# Editing a minibinder against HsaB

The target is HsaB, the reductase subunit of a flavin-dependent monooxygenase from Mycobacteriales: MTNAFSTHVLRDAYGRHPAGVVFVGAFVDGEPCGLTASSFVPVSLEPALVSFCVQKTSKTWPKLASSRSLGISVLSEGHKNAIRTLSAKSGNRFADVTVTTSDQGAVFVNSCGLWLEGEIDQIVDAGDHVIVVVRLTSVTVHDEEASPVIFYRSACRVLAADIDSAG

The starting design is a helical minibinder of 79 residues: NEIERRLGRYGKKLLRRARELERAIEAGESVRALYRQLRRLRRARWKYERDGKLNDEEMRYLRRIIIAIIKEIMERAAQ

The predicted pose of the binder on its target:
């Protein structure tokens, strides 16, 4: 007995937990690189820590992990169609977005409601993934770009309008 | 090799630590211990870079070595 669950069952079950989608990026060897994750979790207020998970098979993560600073962009509903390209294993991942690079080499996707910059604090072995804990060095909130994309049941979705918007 | 001969004092200190971590991987140390050693290597690297102790060539070379180490730890951890 090597596995009590099929991968399909777990992916379906996990997809019932709605999550935001983040892009994690850095400028390495003269070009932007990065990956998307739907596993972003705020962890601690003091010290300011956040986390995300990366597959141990990721070919992008070793390059990102070599950077001092990482940019984390919470993707907006306008990125719904760009997420496939941002997540691609080949081709120009940035063909459908524009990016900003910080002085410390973090790469952010533009038109996001939230940018976080930070340094890797800890990498924790966790089955077929690692958990990456990032200590934040900068937080930028973009009020006009606050509507996120939501990953739910294996698809990118958008939030419905509020029934009684105060706006 | 030629780049390693040109490393300054701090670049050589980092290379020595990187070699120790490579040996720890070969010796079969636990993945948790390898990530702890990697964290220490990263902290030393950033300290020397911040303090201007490494030139651009040294930073690029040591980055390549560190990328290779991270790949090796991840491959080991996937087994």
């Amino acid at each position: 007995m090597t596995n009590a669950f099929s991968t399909h069952v777990l992916r379906d079950a996990y997809g019932r937990h709605p999550a935001g989608v983040v892009f994690v990026g850095a400028f390495v060897d003269g070009e932007p690189c990065g990956l998307t994750a739907s596993s972003f979790v705020p962890v601690s207020l003091e010290p300011a820590l956040v986390s995300f998970c990366v597959q141990k098979t990721s070919k992008t993560w070793p390059k990102l992990a070599s950077s001092r600073s990482l940019g984390i962009s919470v993707l907006s509903e306008g990125h719904k169609n760009a997420i496939r390209t941002l997540s691609a294993k080949s081709g120009n991942r940035f063909a459908d977005v524009t990016v900003t690079t910080s002085d410390q080499g973090a790469v952010f996707v533009n038109s996001c409601g939230l940018w976080l910059e930070g340094e890797i604090d800890q990498i924790v072995d966790a089955g077929d993934h690692v958990i990456v804990v990032v200590r934040l060095t900068s937080v930028t909130v973009h009020d006009e770009e606050a509507s996120p994309v939501i990953f739910y049941r294996s698809a990118c979705r958008v939030l419905a309008a509020d029934i009684d918007s105060a706006g | 090799n030629e780049i390693e001969r040109r490393l300054g004092r701090y670049g050589k200190k980092l290379l020595r630590r990187a070699r120790e971590l490579e040996r720890a991987i070969e010796a079969g140390e636990s993945v948790r211990a390898l990530y702890r050693q990697l964290r220490r290597l990263r902290r030393a690297r950033w300290k020397y870079e911040r303090d201007g102790k490494l030139n651009d060539e040294e930073m690029r070379y040591l980055r390549r070595i560190i990328i290779a180490i991270i790949k090796e730890i991840m491959e080991r951890a996937a087994q």

The site on the target spans a helix carrying Trp61, Pro62, Lys63, Ala65 and Ser66, loop residues Asp29, Lys56, Ser67 and Arg68, and strands that include Ile120 to Ile123, Asp125 and Val130. The binder's third helix runs from those strands to the loop after the target helix, while its fourth lies along the target helix and reaches Lys56.

Every structure and binding outcome here is computed, and none is measured. Each variant is compared with the parent, the best design up to that point.

## Ala78 to Gly

What happens when the binder's Ala78, at the end of helix 4, becomes Gly? Predicted affinity is essentially unchanged, and the parent stays. Alanine only grazes the target's Lys56, as does glycine, so the missing methyl group seems to have contributed little.

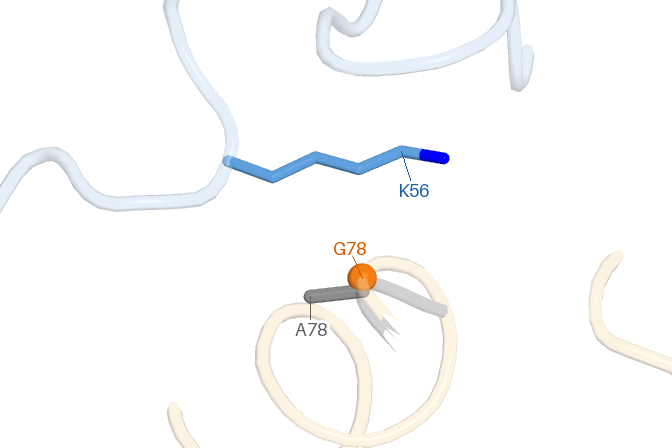
Ala78 to Gly beside target Lys56, with the old side chain in gray, the new one in orange and target residues in blue. Only one of the repeated predictions is pictured each time, with dashes for its possible hydrogen bonds; the discussion ignores those that don't recur across predictions.

## Met74 to Gln and Ala78 to Val

How does helix 4 fare with Met74 to Gln and Ala78 to Val together? The pair is predicted to be harmless but no improvement, so neither edit is kept.

Met74 rests against the target's Lys56, Trp61 and Pro62. Glutamine keeps Pro62 and trades the other packing for hydrogen bonds to the backbone of Lys56 and Ser58, while Val78 settles against Lys56. Gains may balance losses, but the two effects cannot be separated.

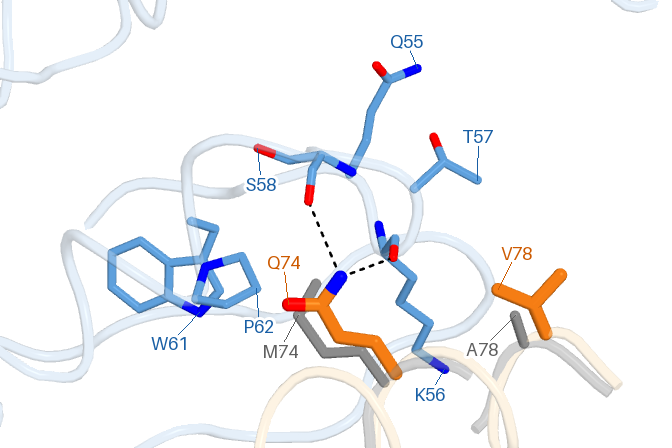
Met74 to Gln and Ala78 to Val, with target Gln55 to Ser58, Trp61 and Pro62.

## Arg63 to Asp

What follows from changing Arg63 to Asp on the binder's helix 4? Predicted affinity is far lower, and the edit is dropped.

Arginine forms a salt bridge with the target's Asp29 and leans on Ser66. Aspartate holds no lasting contact, and the binder's Arg45 also loses its hydrogen bond to the Ser66 backbone. A short, negative side chain probably suits this spot badly because it cannot reach as far and faces another acid.

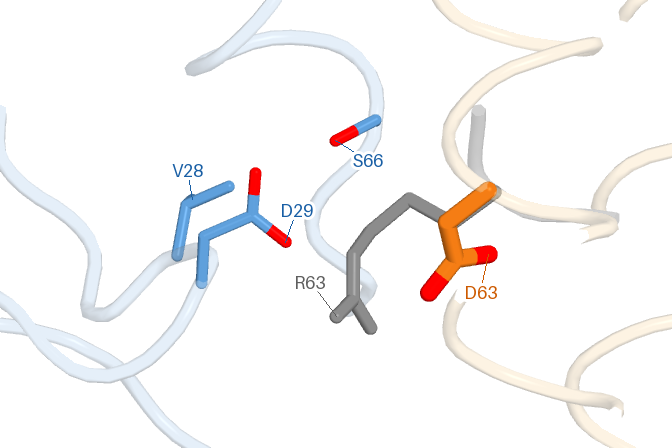
Arg63 to Asp, with target Val28, Asp29 and Ser66.

## Trp46 to Phe

What does Trp46 to Phe do on the binder's helix 3? The modelled interaction gets stronger, and this variant becomes the parent.

Tryptophan lies across the target's Ser66, Ser67 and Arg68, whereas phenylalanine touches only Ser67 and Arg68. The contacts alone do not explain the gain, though the smaller ring may sit more comfortably against this loop.

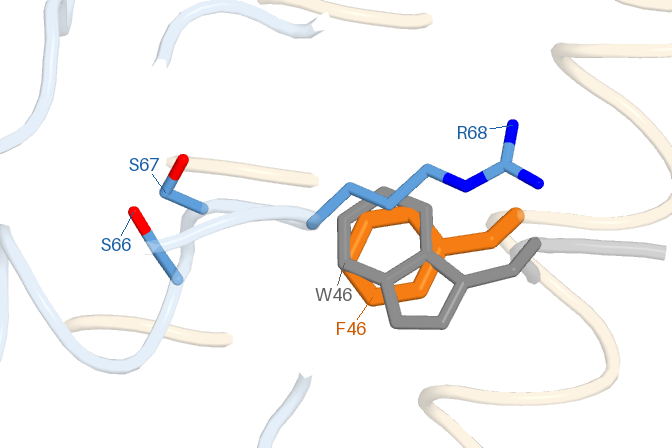
Trp46 to Phe, with target Ser66, Ser67 and Arg68.

## Met74 to Phe

How does the binder respond to Met74 to Phe? It is a poorer predicted binder, so methionine stays.

The ring keeps methionine's contacts with the target's Lys56, Trp61 and Pro62 and adds Gln55, Ser58 and Val130. Touching more residues need not mean fitting better. Since glutamine was tolerated alongside Val78, this space may prefer a slim, flexible chain to a rigid ring.

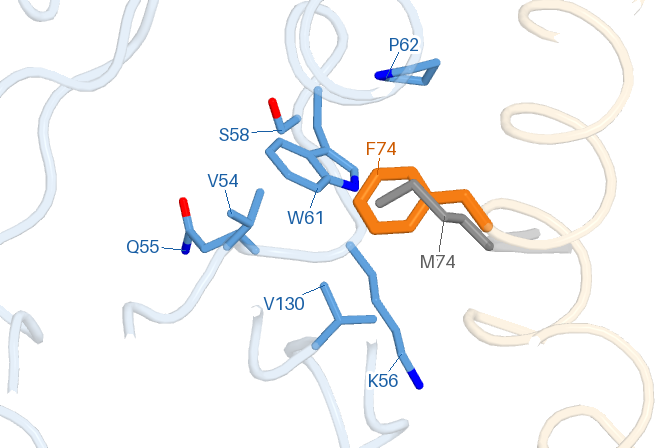
Met74 to Phe, with target Val54 to Lys56, Ser58, Trp61, Pro62 and Val130.

## Arg63 to Met

What comes of replacing the binder's Arg63 with Met? The edit is predicted to be harmful and is not kept.

Methionine packs against the target's Asp29 but cannot pair with its charge, and the Ser66 contact disappears. The binder's neighboring Arg64 picks up a salt bridge to Asp29, apparently without making up the loss. The order of arginine, then methionine, then aspartate suggests that both reach and positive charge help at position 63.

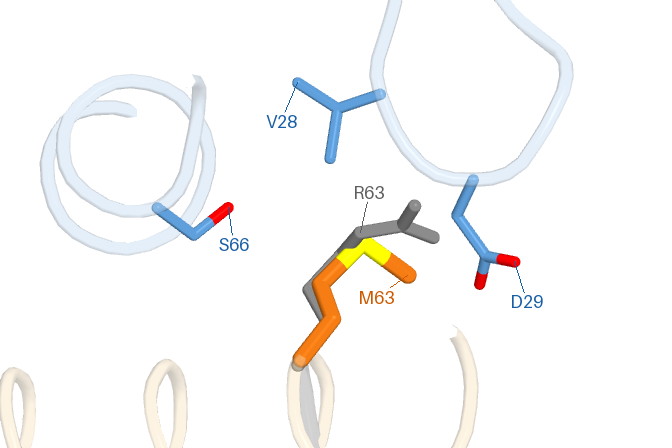
Arg63 to Met, with target Val28, Asp29 and Ser66.

## Ala77 to Met

What is the effect of Ala77 to Met, near the end of the binder's helix 4? Predicted affinity is lower, and alanine remains.

Both residues pack against the target's Lys56 and hydrogen-bond to it through their backbone, and methionine also reaches Asp125. Farther away, the binder's Arg39 loses its salt bridge to the target's Asp121, and the binder's Arg42 comes off the target's Ile120. The added bulk may shift how the whole binder sits.

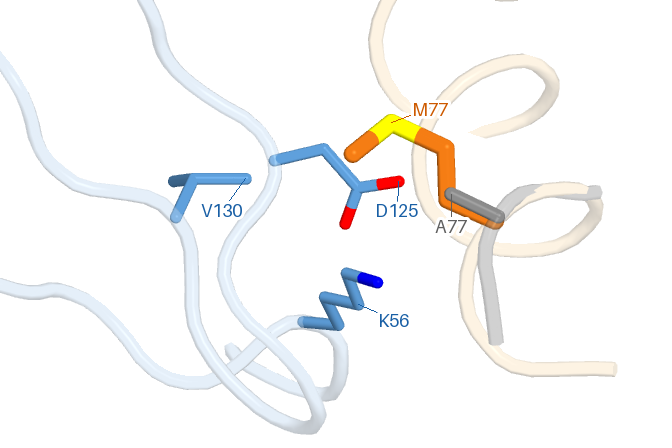
Ala77 to Met, with target Lys56, Asp125 and Val130.

## Arg42 to Ala

Where does Arg42 to Ala, on helix 3, leave the binder? The modelled interaction gets weaker, so the parent stands.

Arginine hydrogen-bonds to the backbone of the target's Ala65 and packs against Ile120. Alanine does neither. Backbone carbonyls at the end of a helix are good partners for a hydrogen-bond donor, and losing that pairing is a likely part of the cost.

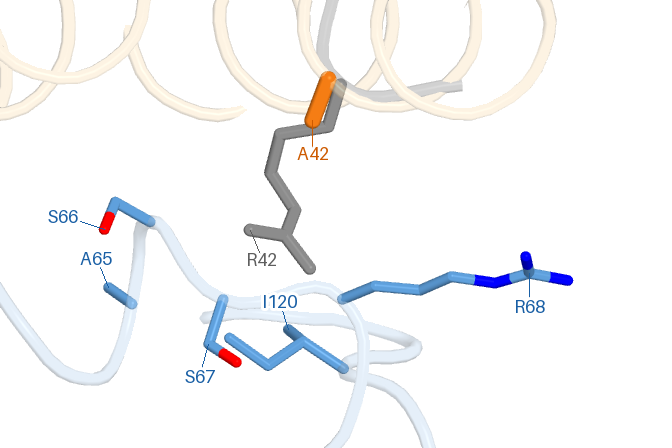
Arg42 to Ala, with target Ala65 to Arg68 and Ile120.

## Tyr35 to Phe

What happens with Tyr35 to Phe on the binder's helix 3? Predicted affinity is higher, and the new parent carries Phe35 along with Phe46.

Tyrosine sits on the target's Ile123 and Val130. Phenylalanine keeps both and adds Asp125, and the binder's Met74 now reaches Val130 too. Removing the hydroxyl plausibly lets the ring nestle into this hydrophobic patch without burying a polar group.

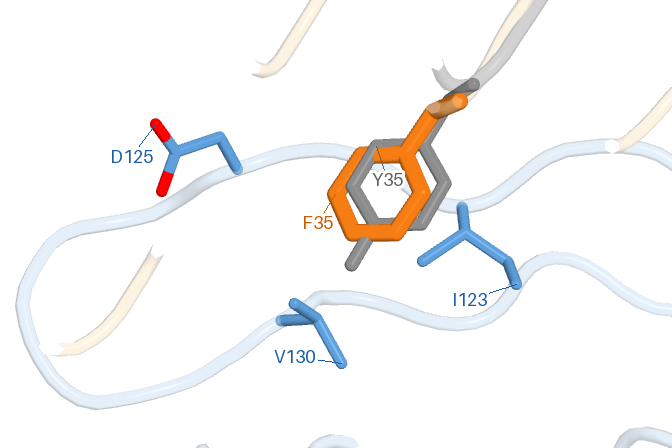
Tyr35 to Phe, with target Ile123, Asp125 and Val130.

## Ala33 to Ser

What about Ala33 to Ser, on the same binder helix? Predicted affinity holds about level, and the edit is left behind. Neither residue makes lasting contact with the target, which probably explains why the added hydroxyl matters so little.

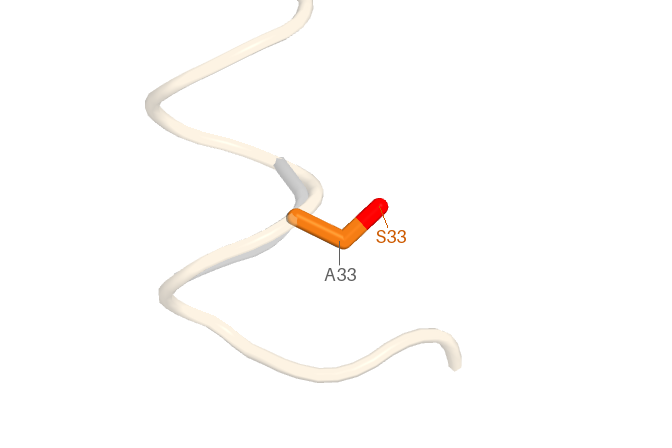
Ala33 to Ser, with no target residue near enough to draw.

## Phe35 to Gln

How does the design fare when the binder's Phe35 becomes Gln? It is a much poorer predicted binder, and phenylalanine stays.

Where the ring covered the target's Ile123, Asp125 and Val130, glutamine merely brushes Ile123. The binder also loses the salt bridge from Arg39 to target Asp121 and a hydrogen bond from Arg42 to the target's Ser67 backbone. A polar amide is a poor match for isoleucine and valine, and the wider losses suggest that hydrophobic packing here steadies helix 3.

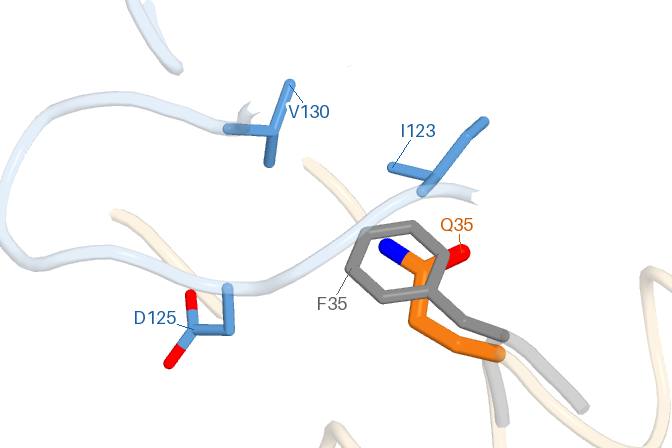
Phe35 to Gln, with target Ile123, Asp125 and Val130.

## Arg39 to Leu and Arg50 to Asp

What do Arg39 to Leu and Arg50 to Asp do together on the binder's helix 3? The pair is predicted to be helpful, and both edits pass into the new parent.

Leu39 gives up arginine's salt bridge and backbone hydrogen bond with the target's Asp121 and packs on Gln122 instead. Arg50 sat close to the target's Arg68, positive against positive, and Asp50 forms a salt bridge with it. Meanwhile the binder's Phe35 and Phe46 lose touch with target Asp125 and Ser67, respectively. Turning repulsion into attraction is an appealing explanation, but neither edit is tested alone, so the credit belongs to the pair.

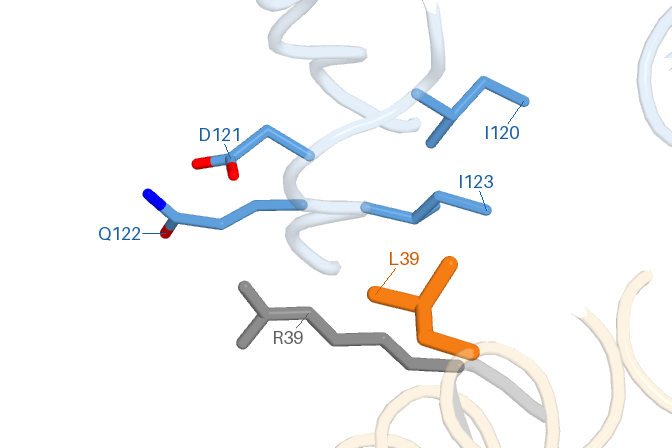
Arg39 to Leu, with target Ile120, Asp121, Gln122 and Ile123.

## Arg42 to Lys

What changes when the binder's Arg42 becomes Lys? The modelled interaction is about as strong as before, and arginine is retained.

Lysine preserves the hydrogen bonds to the backbone of the target's Ala65 and Ser67, while packing on Ser66 in place of Ile120. The binder's Leu39 takes over Ile120, and its Phe46 and Arg63 gain packing on target Ser67 and Asp29. Unlike alanine, lysine can still donate hydrogen bonds, which may be why it serves.

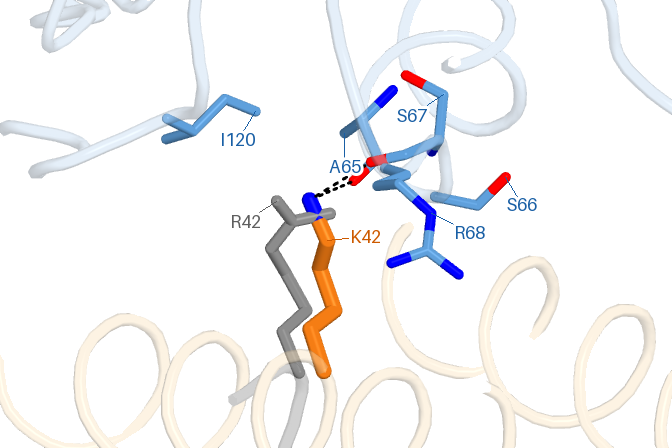
Arg42 to Lys, with target Ala65 to Arg68 and Ile120.

## Arg60 to Lys

What does Arg60 to Lys do on the binder's helix 4? It is predicted to be harmless, with no gain, and the parent stays. The charge is conserved and neither side chain steadily engages the target, so little at the interface has reason to change.

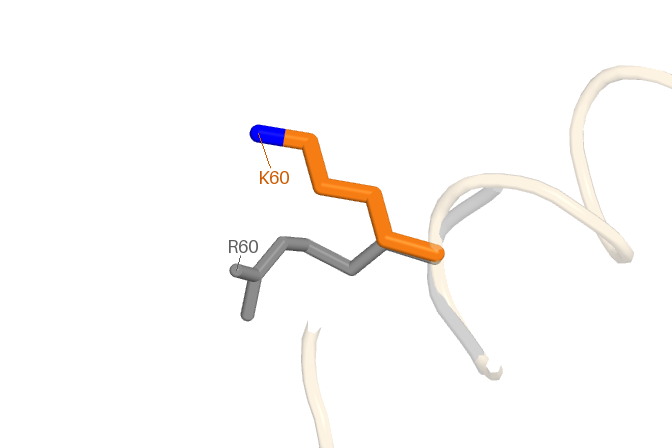
Arg60 to Lys, with no target residue near enough to draw.

## Phe35 to Leu and Arg42 to His

How does the binder take Phe35 to Leu combined with Arg42 to His? Predicted affinity is about the same, and neither edit is carried forward.

Leu35 holds the target's Ile123 but lets go of Val130. His42 keeps the hydrogen bond to the target's Ala65 backbone, loses the one to Ser67, and moves from Ile120 to Ser66, with the binder's Leu39 again covering Ile120. The binder's Arg63 exchanges its Asp29 salt bridge for packing on target Val28 and a hydrogen bond to Ser66, so that bridge seems replaceable when arginine finds other partners. Keeping a hydrophobic residue at 35 and a donor at 42 may be enough, although the individual effects are unknown.

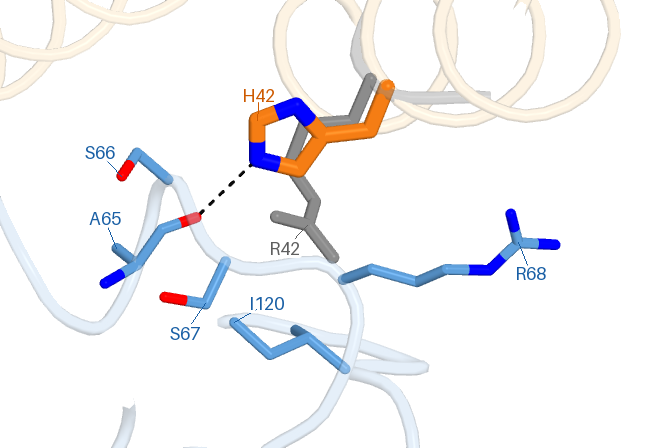
Arg42 to His, with target Ala65 to Arg68 and Ile120.

## Glu22 to Met and Ile70 to Val

What results from Glu22 to Met on the binder's helix 2, together with Ile70 to Val on helix 4? The variant is neither a better nor a poorer predicted binder, and the parent stands.

Position 22 has no lasting target contact either way. Val70 keeps isoleucine's packing on the target's Pro62 and Ala65 but falls short of Ser66. The binder's Ile66 now meets that serine, and its Leu39 reaches target Ile120.

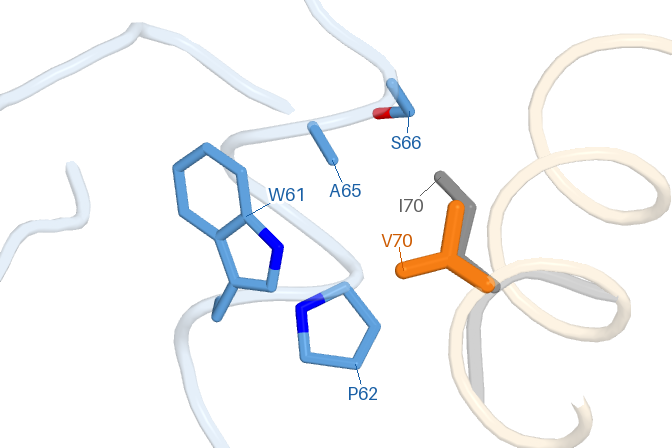
Ile70 to Val, with target Trp61, Pro62, Ala65 and Ser66.

## Ile70 to Val

And what does the binder's Ile70 to Val do alone? Predicted affinity again stays about level, so isoleucine is kept.

The same rearrangement appears: Val70 leaves the target's Ser66, while the binder's Ile66 and Leu39 gain target Ser66 and Ile120. These neighbors may compensate for the shorter side chain. The matching result also suggests that the edit at position 22 did little.

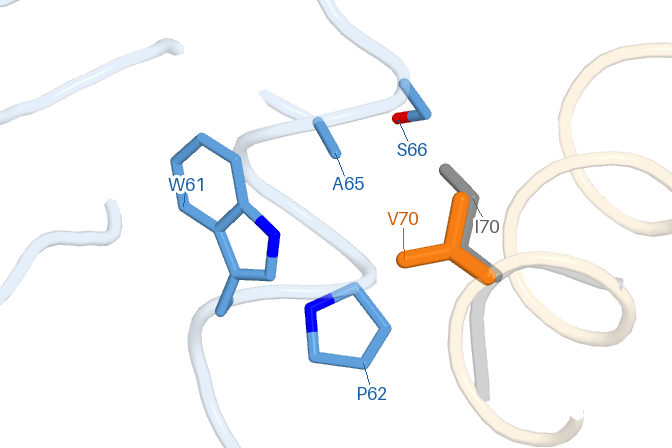
Ile70 to Val alone, with target Trp61, Pro62, Ala65 and Ser66.

## The resulting design

The best design overall carries Tyr35 to Phe, Arg39 to Leu, Trp46 to Phe and Arg50 to Asp, all on helix 3. It is a far better predicted binder than the starting design, and its interface is modelled with confidence.

Its sequence is: NEIERRLGRYGKKLLRRARELERAIEAGESVRALFRQLLRLRRARFKYEDDGKLNDEEMRYLRRIIIAIIKEIMERAAQ

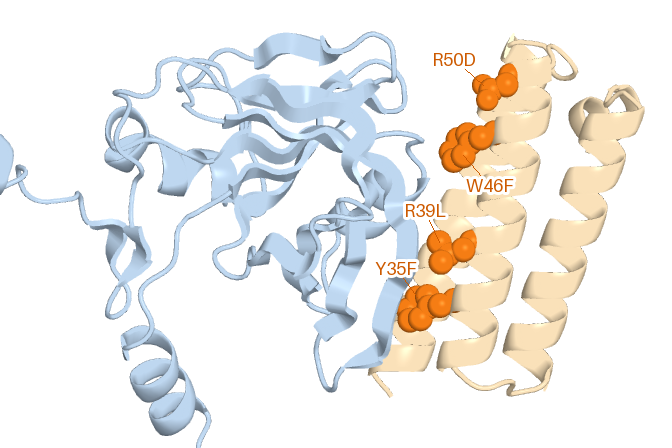
The whole final complex, with the target in pale blue, the binder in pale orange and side chains that differ from the start as orange spheres.

## What HsaB wants from a binder

On binder helix 3, the predictions favor a hydrophobic side chain at 35 over the target's Ile123 and Val130. Phenylalanine beats tyrosine there, and leucine is tolerated alongside His42. Position 42 wants a hydrogen-bond donor that reaches the target's Ala65 backbone, and position 46 prefers phenylalanine to tryptophan against target Arg68. Leu39 and Asp50 are favored as a pair, with the binder's Asp50 and Glu49 both forming salt bridges to that arginine.

On helix 4, the predictions favor arginine at 63 near the target's Asp29, isoleucine or valine at 70 against target Pro62 and Ala65, a flexible chain such as methionine at 74, and a small residue at 77 beside target Lys56. The binder's Val31, Arg45, Ile67 and Lys71 also contact the target, but their preferences are untested.

The changes to avoid, by these predictions, are above all glutamine at 35 and aspartate at 63, followed by methionine at 63 or 77, alanine at 42 and phenylalanine at 74. The edits tried at binder positions 22, 33, 60 and 78 offer no predicted gain.